# A minibinder against a TerB family protein

The binder covered a mostly helical surface of a TerB family tellurite resistance protein from a Saprospiraceae bacterium, where methionines, leucines and aromatic rings lay between charged side chains.

Target sequence: MSIFEQPERVRKELIALLFKMVRSDHTIDQKEWAYILQVAETLGLDEGQVHEIFSNKEIYVLHPPKSERERMTILYYLLFLMKIDGHIDQREKDLIREYGFKLGFRTAMTDEMIVLIQDHAQKKFDPELMLDKIRKYSN

Starting binder, 83 residues: DREKFELIKFRLKFVVTFLEIQMGIEEADEIWDAIDSAEEDKEKLKKIIERLIEVAEEFLEENGENPDVEFQIERLKEILKEV

The two are predicted to dock like this:
Amino acid sequence: MSIFEQPERVRKELIALLFKMVRSDHTIDQKEWAYILQVAETLGLDEGQVHEIFSNKEIYVLHPPKSERERMTILYYLLFLMKIDGHIDQREKDLIREYGFKLGFRTAMTDEMIVLIQDHAQKKFDPELMLDKIRKYSN
Amino acid sequence: DREKFELIKFRLKFVVTFLEIQMGIEEADEIWDAIDSAEEDKEKLKKIIERLIEVAEEFLEENGENPDVEFQIERLKEILKEV
């Protein structure tokens, strides 16, 4: 939640990153779209801004925040996006490793989080409950 | 040994982040700072882990089942054994 205090540009960069994480060979499914919209709402971005970011995601380059806590929040949102579809493929793992490194985390730490999210994703979870929690913090 | 503690602290910081987002815990700032300042103090880390478990279990008691929070409690118990 501390990332909420960042400039609008940094918040848009996060949304663009989430769009880059979704599979590039298909239309974004409704769960992924709903998740990204909820994160954007939490960050104070409206739907028009989200659509602009989606259409232009390649021009947004992540500038990692200085605070470790804010960088950890970004990592959380990336990892939870992978959990939403229930399966994590090699492309997504490679992207998480790339961005985990850019966020300043060691490879061993990022790899452990990928394994953790895979283990968590194998258990039943309620994505509507998670989306409701994200909405709660959007005030 | 330093690498072990750095990995444990990273894991705990991620759990705090996960629980903050999921639960909105008021203690998140205090727990984060405690983890960050724990250095290689095993007893301090154990107390932090035990407090996180307590907070998460209290949430479940008040709000009912939450598989994500339950998963994090299981993780915290595993980390506690490693310290």

Binder helix 1 ran across target Met72, Tyr76, Met109 and Met113. Helix 2 sat beside target Glu68 and Arg69, and helix 4 near target Lys83, Leu116 and His120.

All structures and effects on binding were computed with a model rather than measured. Each trial mutated the parent sequence, meaning the best design up to that point, and mutations were carried forward only when the prediction improved.

## Helix 1 and its flanks

Trial 1 changed binder Leu7 to Phe, Asp29 to Glu and Asn66 to Asp. Leu7 had rested on target Met109 and Glu112, Asp29 in helix 2 had paired with target Arg69, and loop residue Asn66 had no steady partner. Swapping these in left a stronger predicted binder, which became the parent sequence. Phe7 also reached target Ala108, Glu29 lay against Arg69 without the salt bridge, and Asp66 formed one with target Lys133. Their contributions could not be separated.

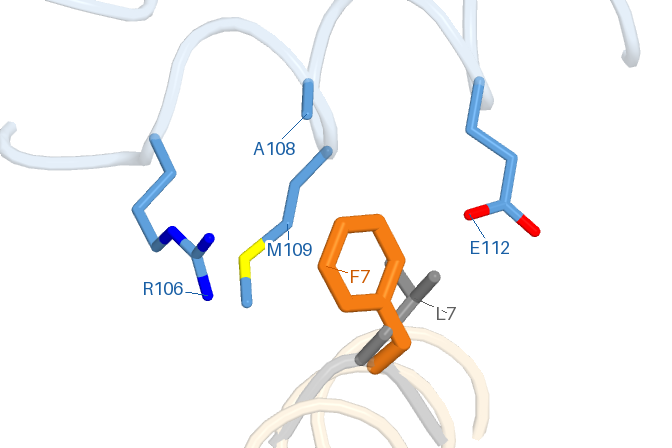
Binder Leu7 to Phe, with the old side chain gray, the new one orange, and target Arg106, Ala108, Met109 and Glu112 blue. Here and below, any dashes link polar atoms that lie close in one sampled model; some don't hold up in repeat predictions, and the text doesn't count them.

Trial 2 changed Phe7 to Glu and Phe18 to Val. The first ring had covered target Ala108, Met109 and Glu112, the second Tyr76 and Phe80. Relative to the parent sequence, this made a roughly equivalent binder in the model. Glu7 faced the like charge of target Glu112, and Val18 kept only Tyr76, suggesting that neither ring was essential.

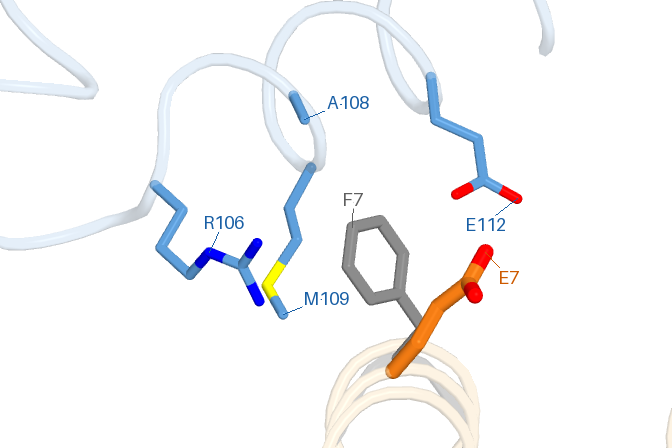
Binder Phe7 to Glu beside target Ala108, Met109 and Glu112.

Trial 3 combined Lys13 to Arg, Thr17 to Ser and, in helix 4, Glu74 to Tyr. Lys13 had paired with target Glu68, Thr17 had sat against target Met72, Thr73 and Tyr76, and Glu74 had grazed target Lys123. Carrying these, the binder was predicted to bind far worse. Arg13 kept the salt bridge and Tyr74 found target Met130, but Ser17 made little contact and binder Asp66 lost its salt bridge. Removing threonine's methyl group may have loosened the packing.

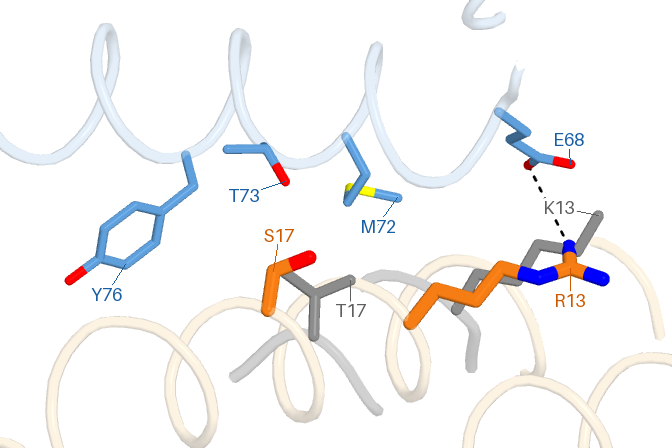
Binder Thr17 to Ser and Lys13 to Arg, with target Glu68, Met72, Thr73 and Tyr76.

Trial 4 changed Arg11 to Phe and Thr17 to Val. Arg11 had formed a salt bridge with target Glu112, while Thr17 lay on target Met72, Thr73 and Tyr76. Predicted affinity increased over the parent sequence, and both mutations were carried forward. Phe11 settled on target Met113 and Leu116, and Val17 kept threonine's partners with a methyl in place of the hydroxyl. Either or both may have better matched this largely nonpolar surface.

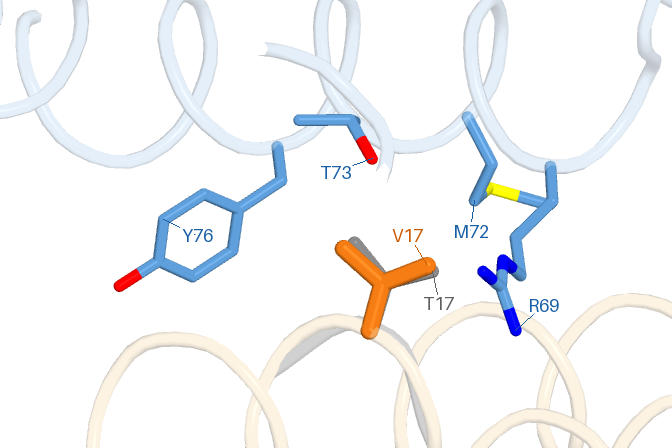
Binder Thr17 to Val near target Met72, Thr73 and Tyr76, with the old binder laid onto the new pose.

## Helix 4 near target Lys83

Trial 5 changed Ile21 to Tyr and Asp68 to Gln. Ile21 in helix 1 had touched target Tyr76 and Tyr77. Asp68 had lain against target Phe80, with a salt bridge to Lys83 and a hydrogen bond to His120. As a result of the mutations, modelled affinity fell sharply. The binder shifted, placing Tyr21 on target Tyr137 and Gln68 on target Phe80 and Phe125. A neutral amide could not replace the salt bridge, which probably contributed.

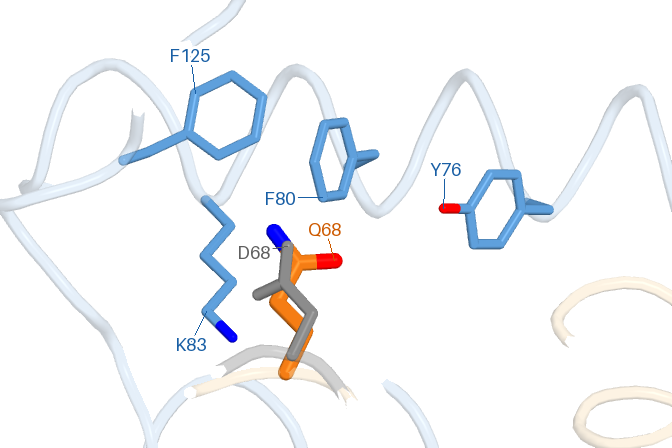
Binder Asp68 to Gln near target Phe80, Lys83 and Phe125, with the old binder laid onto the new pose.

Trial 6 changed Asp1 to Tyr, at the binder's free tip, and Asp68 to Tyr, replacing the partner of target Lys83 and His120. The swap left a much weaker predicted binder. Tyr1 found no steady partner, while Tyr68 spread over target Lys83, His120, Leu129, Met130 and Lys133. Broader packing apparently did not compensate for the lost salt bridge and hydrogen bond.

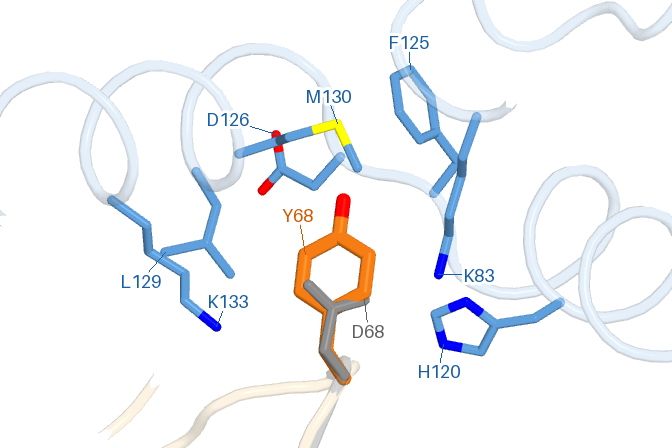
Binder Asp68 to Tyr near target Lys83, His120 and Met130, with the old binder laid onto the new pose.

## The methionine-rich patch and its rim

Trial 7 changed Glu6 to Asp and Phe10 to Leu in helix 1. Glu6 had paired with target Arg106, and Phe10 had nestled among target Met72, Leu75, Phe105, Met109 and Met113. Relative to the parent sequence, these made a far poorer binder in the model. Asp6 kept the salt bridge, but Leu10 touched only the methionines, so it was probably too small to fill the pocket.

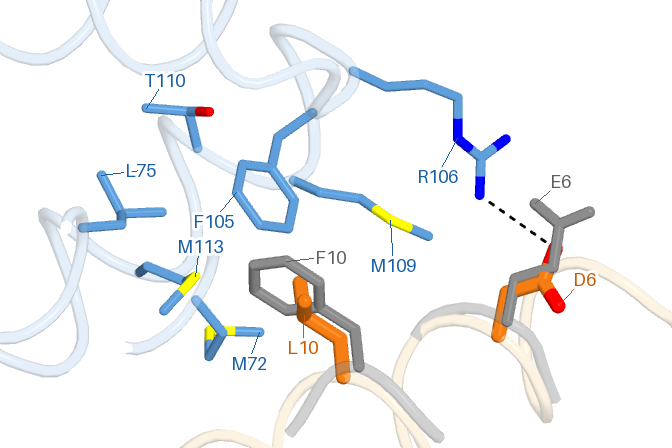
Binder Phe10 to Leu and Glu6 to Asp, with target Leu75, Phe105, Arg106 and Met109.

Trial 8 changed Trp32 to Tyr, Glu58 to Asp and Arg75 to Ile, in helices 2, 3 and 4 respectively. Trp32 had covered target Glu68, Arg69 and Met72, Glu58 had no steady contact, and Arg75 had brushed target Leu116. Carrying these, the binder was expected to bind much like the parent sequence. Tyr32 lost target Met72 but hydrogen-bonded to Glu68, Asp58 stayed free, and Ile75 met target Phe125 and Met130. Gains and losses may have cancelled.

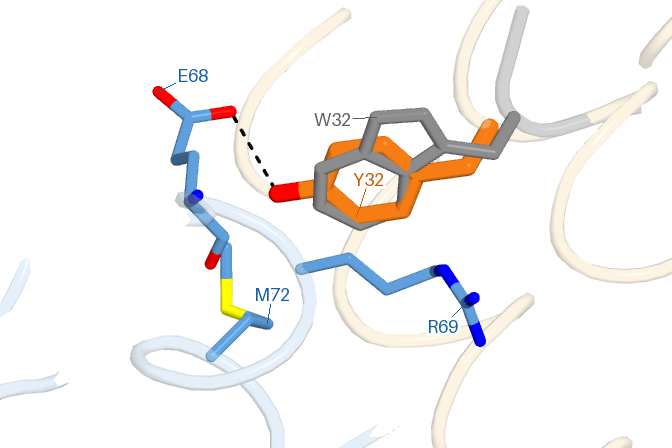
Binder Trp32 to Tyr beside target Glu68, Arg69 and Met72.

Trial 9 combined Phe14 to Ile, Ile21 to Glu and Glu78 to Arg. Phe14 in helix 1 had contacted target Met72, Tyr76, Leu79 and Met113, Ile21 had touched target Tyr76 and Tyr77, and Glu78 in helix 4 had been free. Computed affinity dropped far below that of the parent sequence. The binder moved, Ile14 lost target Tyr76 and Leu79, and neither Glu21 nor Arg78 held a contact. Reduced nonpolar packing along helix 1 was a likely cause.

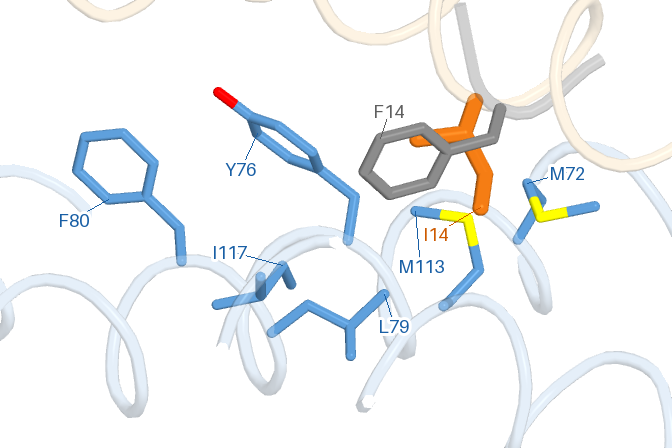
Binder Phe14 to Ile among target Met72, Tyr76, Leu79 and Met113.

Trial 10 changed Phe18 to Leu, Arg75 to Tyr and Glu78 to Leu. Phe18 had rested on target Tyr76 and Phe80, Arg75 had grazed target Leu116, and Glu78 had no partner. Predicted affinity held roughly level. Leu18 kept the ring's contacts, Tyr75 lay on target Leu116, Phe125 and Met130 with a hydrogen bond to Asp119, and Leu78 reached target Pro127 and Met130. The contacts did not explain the lack of gain.

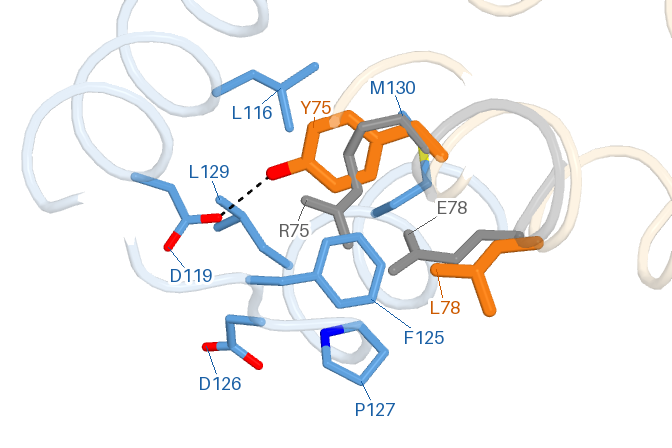
Binder Arg75 to Tyr and Glu78 to Leu, with target Asp119, Phe125, Pro127 and Met130.

Trial 11 changed Phe7 to Tyr and Phe10 to Trp. Phe7 had touched target Met109 and Glu112, and Phe10 had reached past the target's methionines to Leu75 and Phe105. Swapping in these rings left a much weaker predicted binder. Tyr7 kept only target Glu112, and Trp10 only the methionines. Since larger and smaller side chains lost the same contacts, shape seemed to matter at binder position 10.

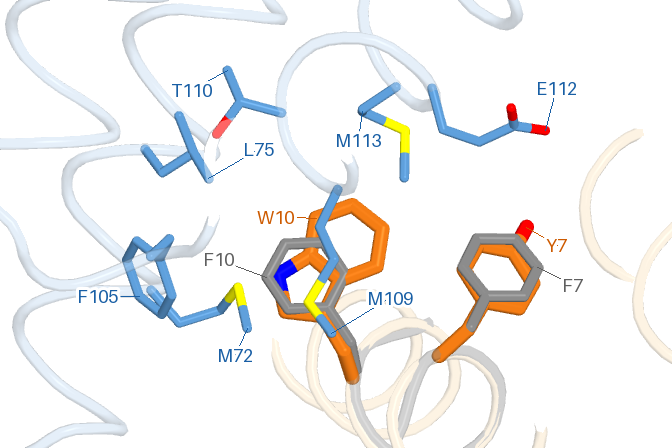
Binder Phe10 to Trp and Phe7 to Tyr near target Leu75, Phe105 and Glu112, with the old binder laid onto the new pose.

Trial 12 changed Glu3 to Lys and Arg75 to Met. Glu3, early in helix 1, had paired with target Arg106, while Arg75 had skimmed target Leu116. Relative to the parent sequence, the modelled binder was about equivalent. Lys3 gave up the salt bridge and brushed target Tyr137 and Ser138, and Met75 lay on target Leu116, Phe125 and Met130. The bridge was perhaps dispensable, or offset by the new packing.

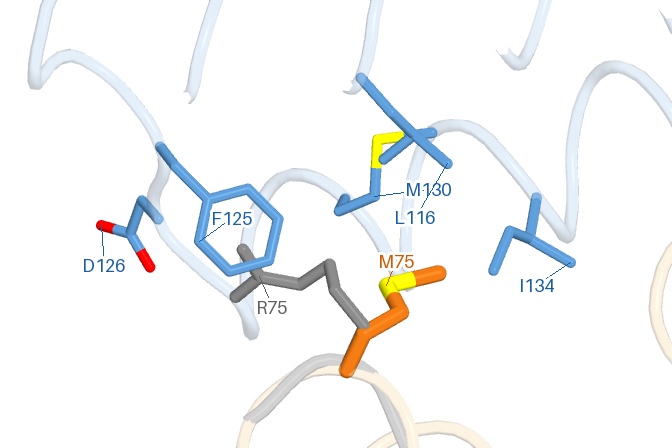
Binder Arg75 to Met beside target Leu116, Phe125 and Met130.

## Around target Met72 and Tyr76

Trial 13 changed Lys4 to Trp, Val17 to His and Gln22 to Tyr, all in helix 1. Lys4 had been free, Val17 had fitted against target Met72, Thr73 and Tyr76, and Gln22 had hydrogen-bonded to that tyrosine. Carrying these, the binder was predicted to bind far worse. The model could not place it reliably, so no contacts could be read. Crowding by the polar His17 ring was one possible cause.

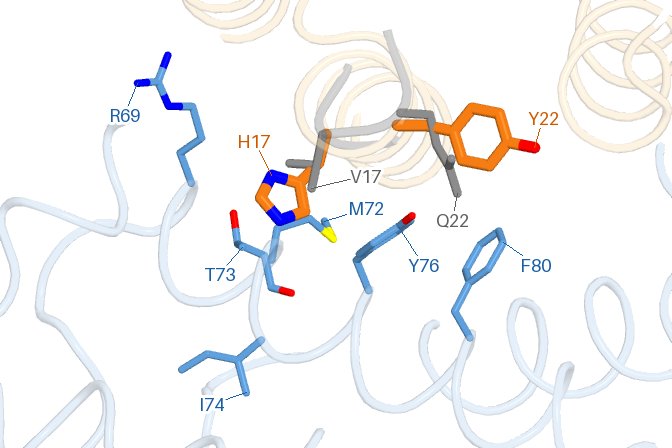
Binder Val17 to His and Gln22 to Tyr near target Met72, Thr73 and Tyr76, with the variant laid onto the earlier pose.

Trial 14 changed Phe14 to Leu and Gln22 to Gly. Both old residues had contacted target Tyr76, with Phe14 also touching target Met72, Leu79 and Met113. Computed affinity decreased from that of the parent sequence. Leu14 missed target Leu79, Gly22 made no steady contact, and binder Ile21 came away from target Tyr76 and Tyr77. Glycine, which removed the hydrogen bond and tends to destabilize helices, may have loosened this end of helix 1.

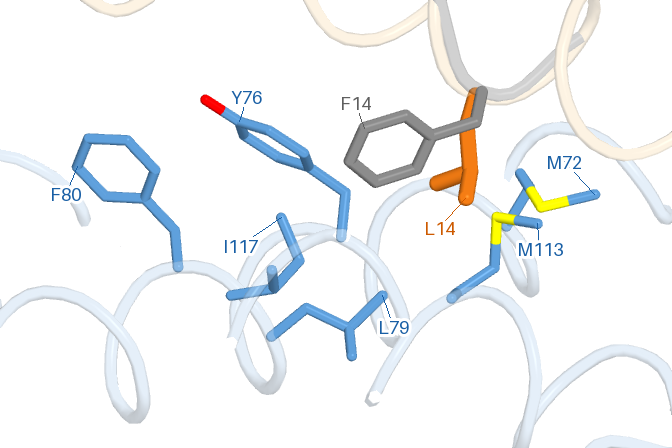
Binder Phe14 to Leu among target Met72, Tyr76, Leu79 and Met113.

Trial 15 changed Val17 to Ile and Glu20 to Asp. Val17 had sat on target Met72, Thr73 and Tyr76, and Glu20, a turn further along, had grazed target Ser2 and Arg69. Following these mutations, predicted affinity roughly held. Ile17 kept target Thr73 and Tyr76, while Asp20 had no steady partner. The site appeared to accept a slightly larger branched, nonpolar residue.

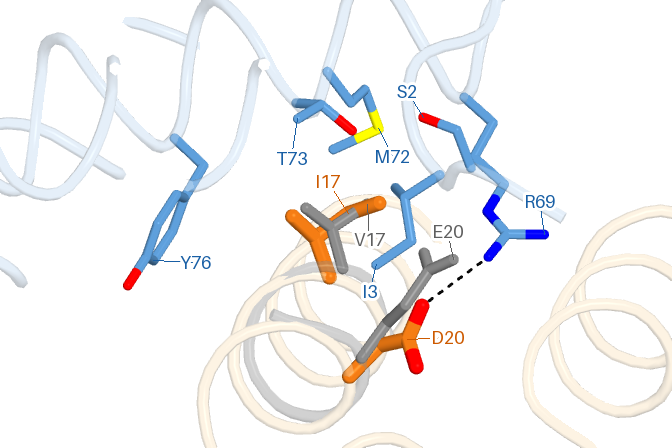
Binder Val17 to Ile and Glu20 to Asp, with target Ser2, Arg69, Thr73 and Tyr76.

Trial 16 combined Phe10 to Met, Glu20 to Gln and Glu82 to Arg. Phe10 had filled the pocket containing target Leu75 and Phe105, Glu20 had brushed target Ser2 and Arg69, and Glu82 in helix 4 had been free. The swaps left a weaker predicted binder. Gln20 hydrogen-bonded to target Arg69 and Thr73, and Arg82 met target Pro127 and Leu131. Met10, however, traded target Met72, Leu75 and Phe105 for Glu112 and Leu116, which probably outweighed those additions.

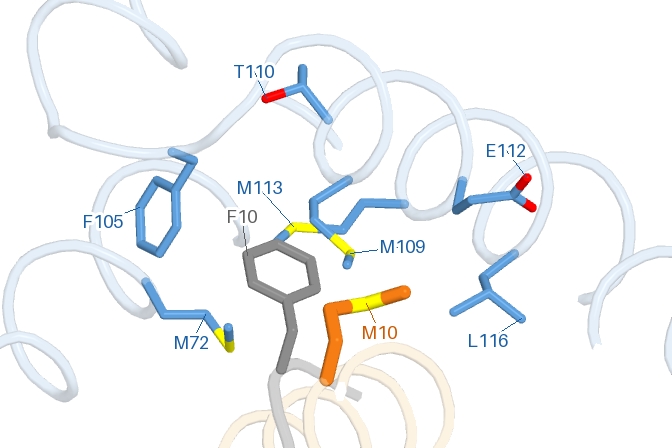
Binder Phe10 to Met among target Met72, Phe105, Met109 and Met113.

## Around target Phe80 and His120

Trial 17 changed Phe14 to Leu, Phe18 to Asn and Phe71 to His. Phe14 had touched target Met72, Tyr76, Leu79 and Met113, Phe18 target Tyr76 and Phe80, and Phe71, in helix 4, target Leu116 and His120. Relative to the parent sequence, these made a roughly equivalent binder in the model. Asn18 hydrogen-bonded to target Tyr76, and His71 lay on target His120 and Phe125. Leu14 this time kept all the ring's partners, suggesting that leucine could serve when it reached target Leu79.

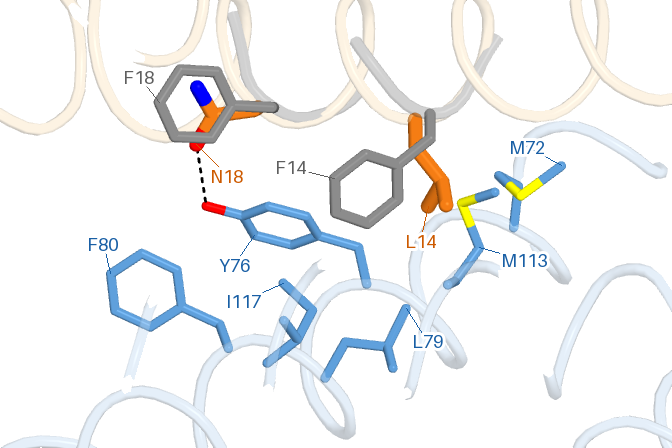
Binder Phe14 to Leu and Phe18 to Asn, with target Tyr76, Leu79 and Phe80.

Trial 18 changed Lys13 to Leu and Asp68 to Gly, whose old side chains had formed salt bridges with target Glu68 and Lys83 respectively. Carrying both, the binder was predicted to bind far worse than the parent sequence. Leu13 only skimmed target Glu68 and Met72, and Gly68 merely brushed target Phe125. Losing either charge pair could have contributed.

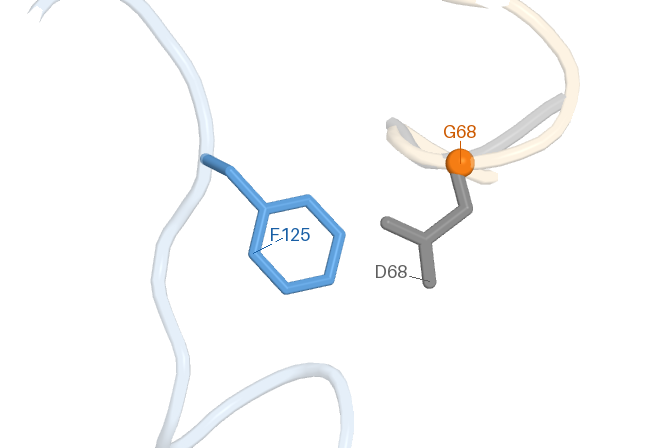
Binder Asp68 to Gly near target Phe125, with the old binder laid onto the new pose.

## The whole interface

The best design came from trial 4 and carried Leu7 to Phe, Arg11 to Phe, Thr17 to Val, Asp29 to Glu and Asn66 to Asp. It was predicted to bind far better than the starting binder, and its interface was modelled with confidence.

Final binder: DREKFEFIKFFLKFVVVFLEIQMGIEEAEEIWDAIDSAEEDKEKLKKIIERLIEVAEEFLEENGEDPDVEFQIERLKEILKEV

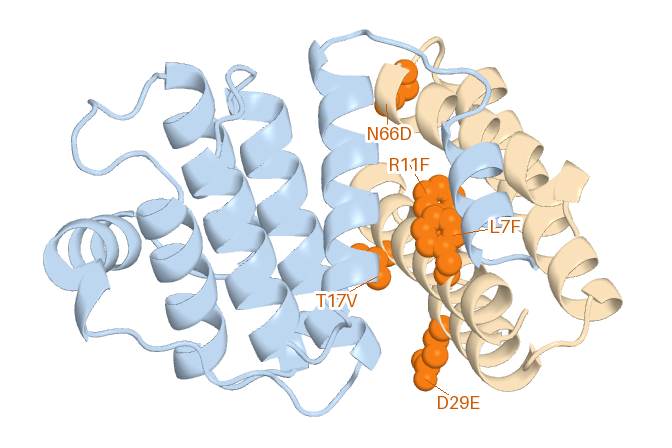
The final complex, with the target pale blue, the binder pale orange and side chains that differ from the start as orange spheres.

The predictions favored a nonpolar face on binder helix 1, although mutations always came in groups and single roles remained inferences. Position 10 did best as Phe, reaching target Leu75 and Phe105, which Leu, Trp and Met all missed. The favored face also had Phe11 on target Met113 and Leu116, Phe or sometimes Leu at 14 reaching target Leu79, Val or Ile at 17, and Ile21 on target Tyr76 and Tyr77.

Among polar contacts, the predictions most consistently favored binder Asp68 against target Lys83 and His120, since variants with Gln, Tyr or Gly there all fared far worse. With less certainty, they favored keeping Lys13 opposite target Glu68 and Gln22 bonded to target Tyr76, and avoiding Ser or His at 17 and Tyr or Glu at 21. Binder positions 7, 18 and 75 accepted quite different side chains, and extra packing around target Phe125 and Met130 brought no clear predicted gain.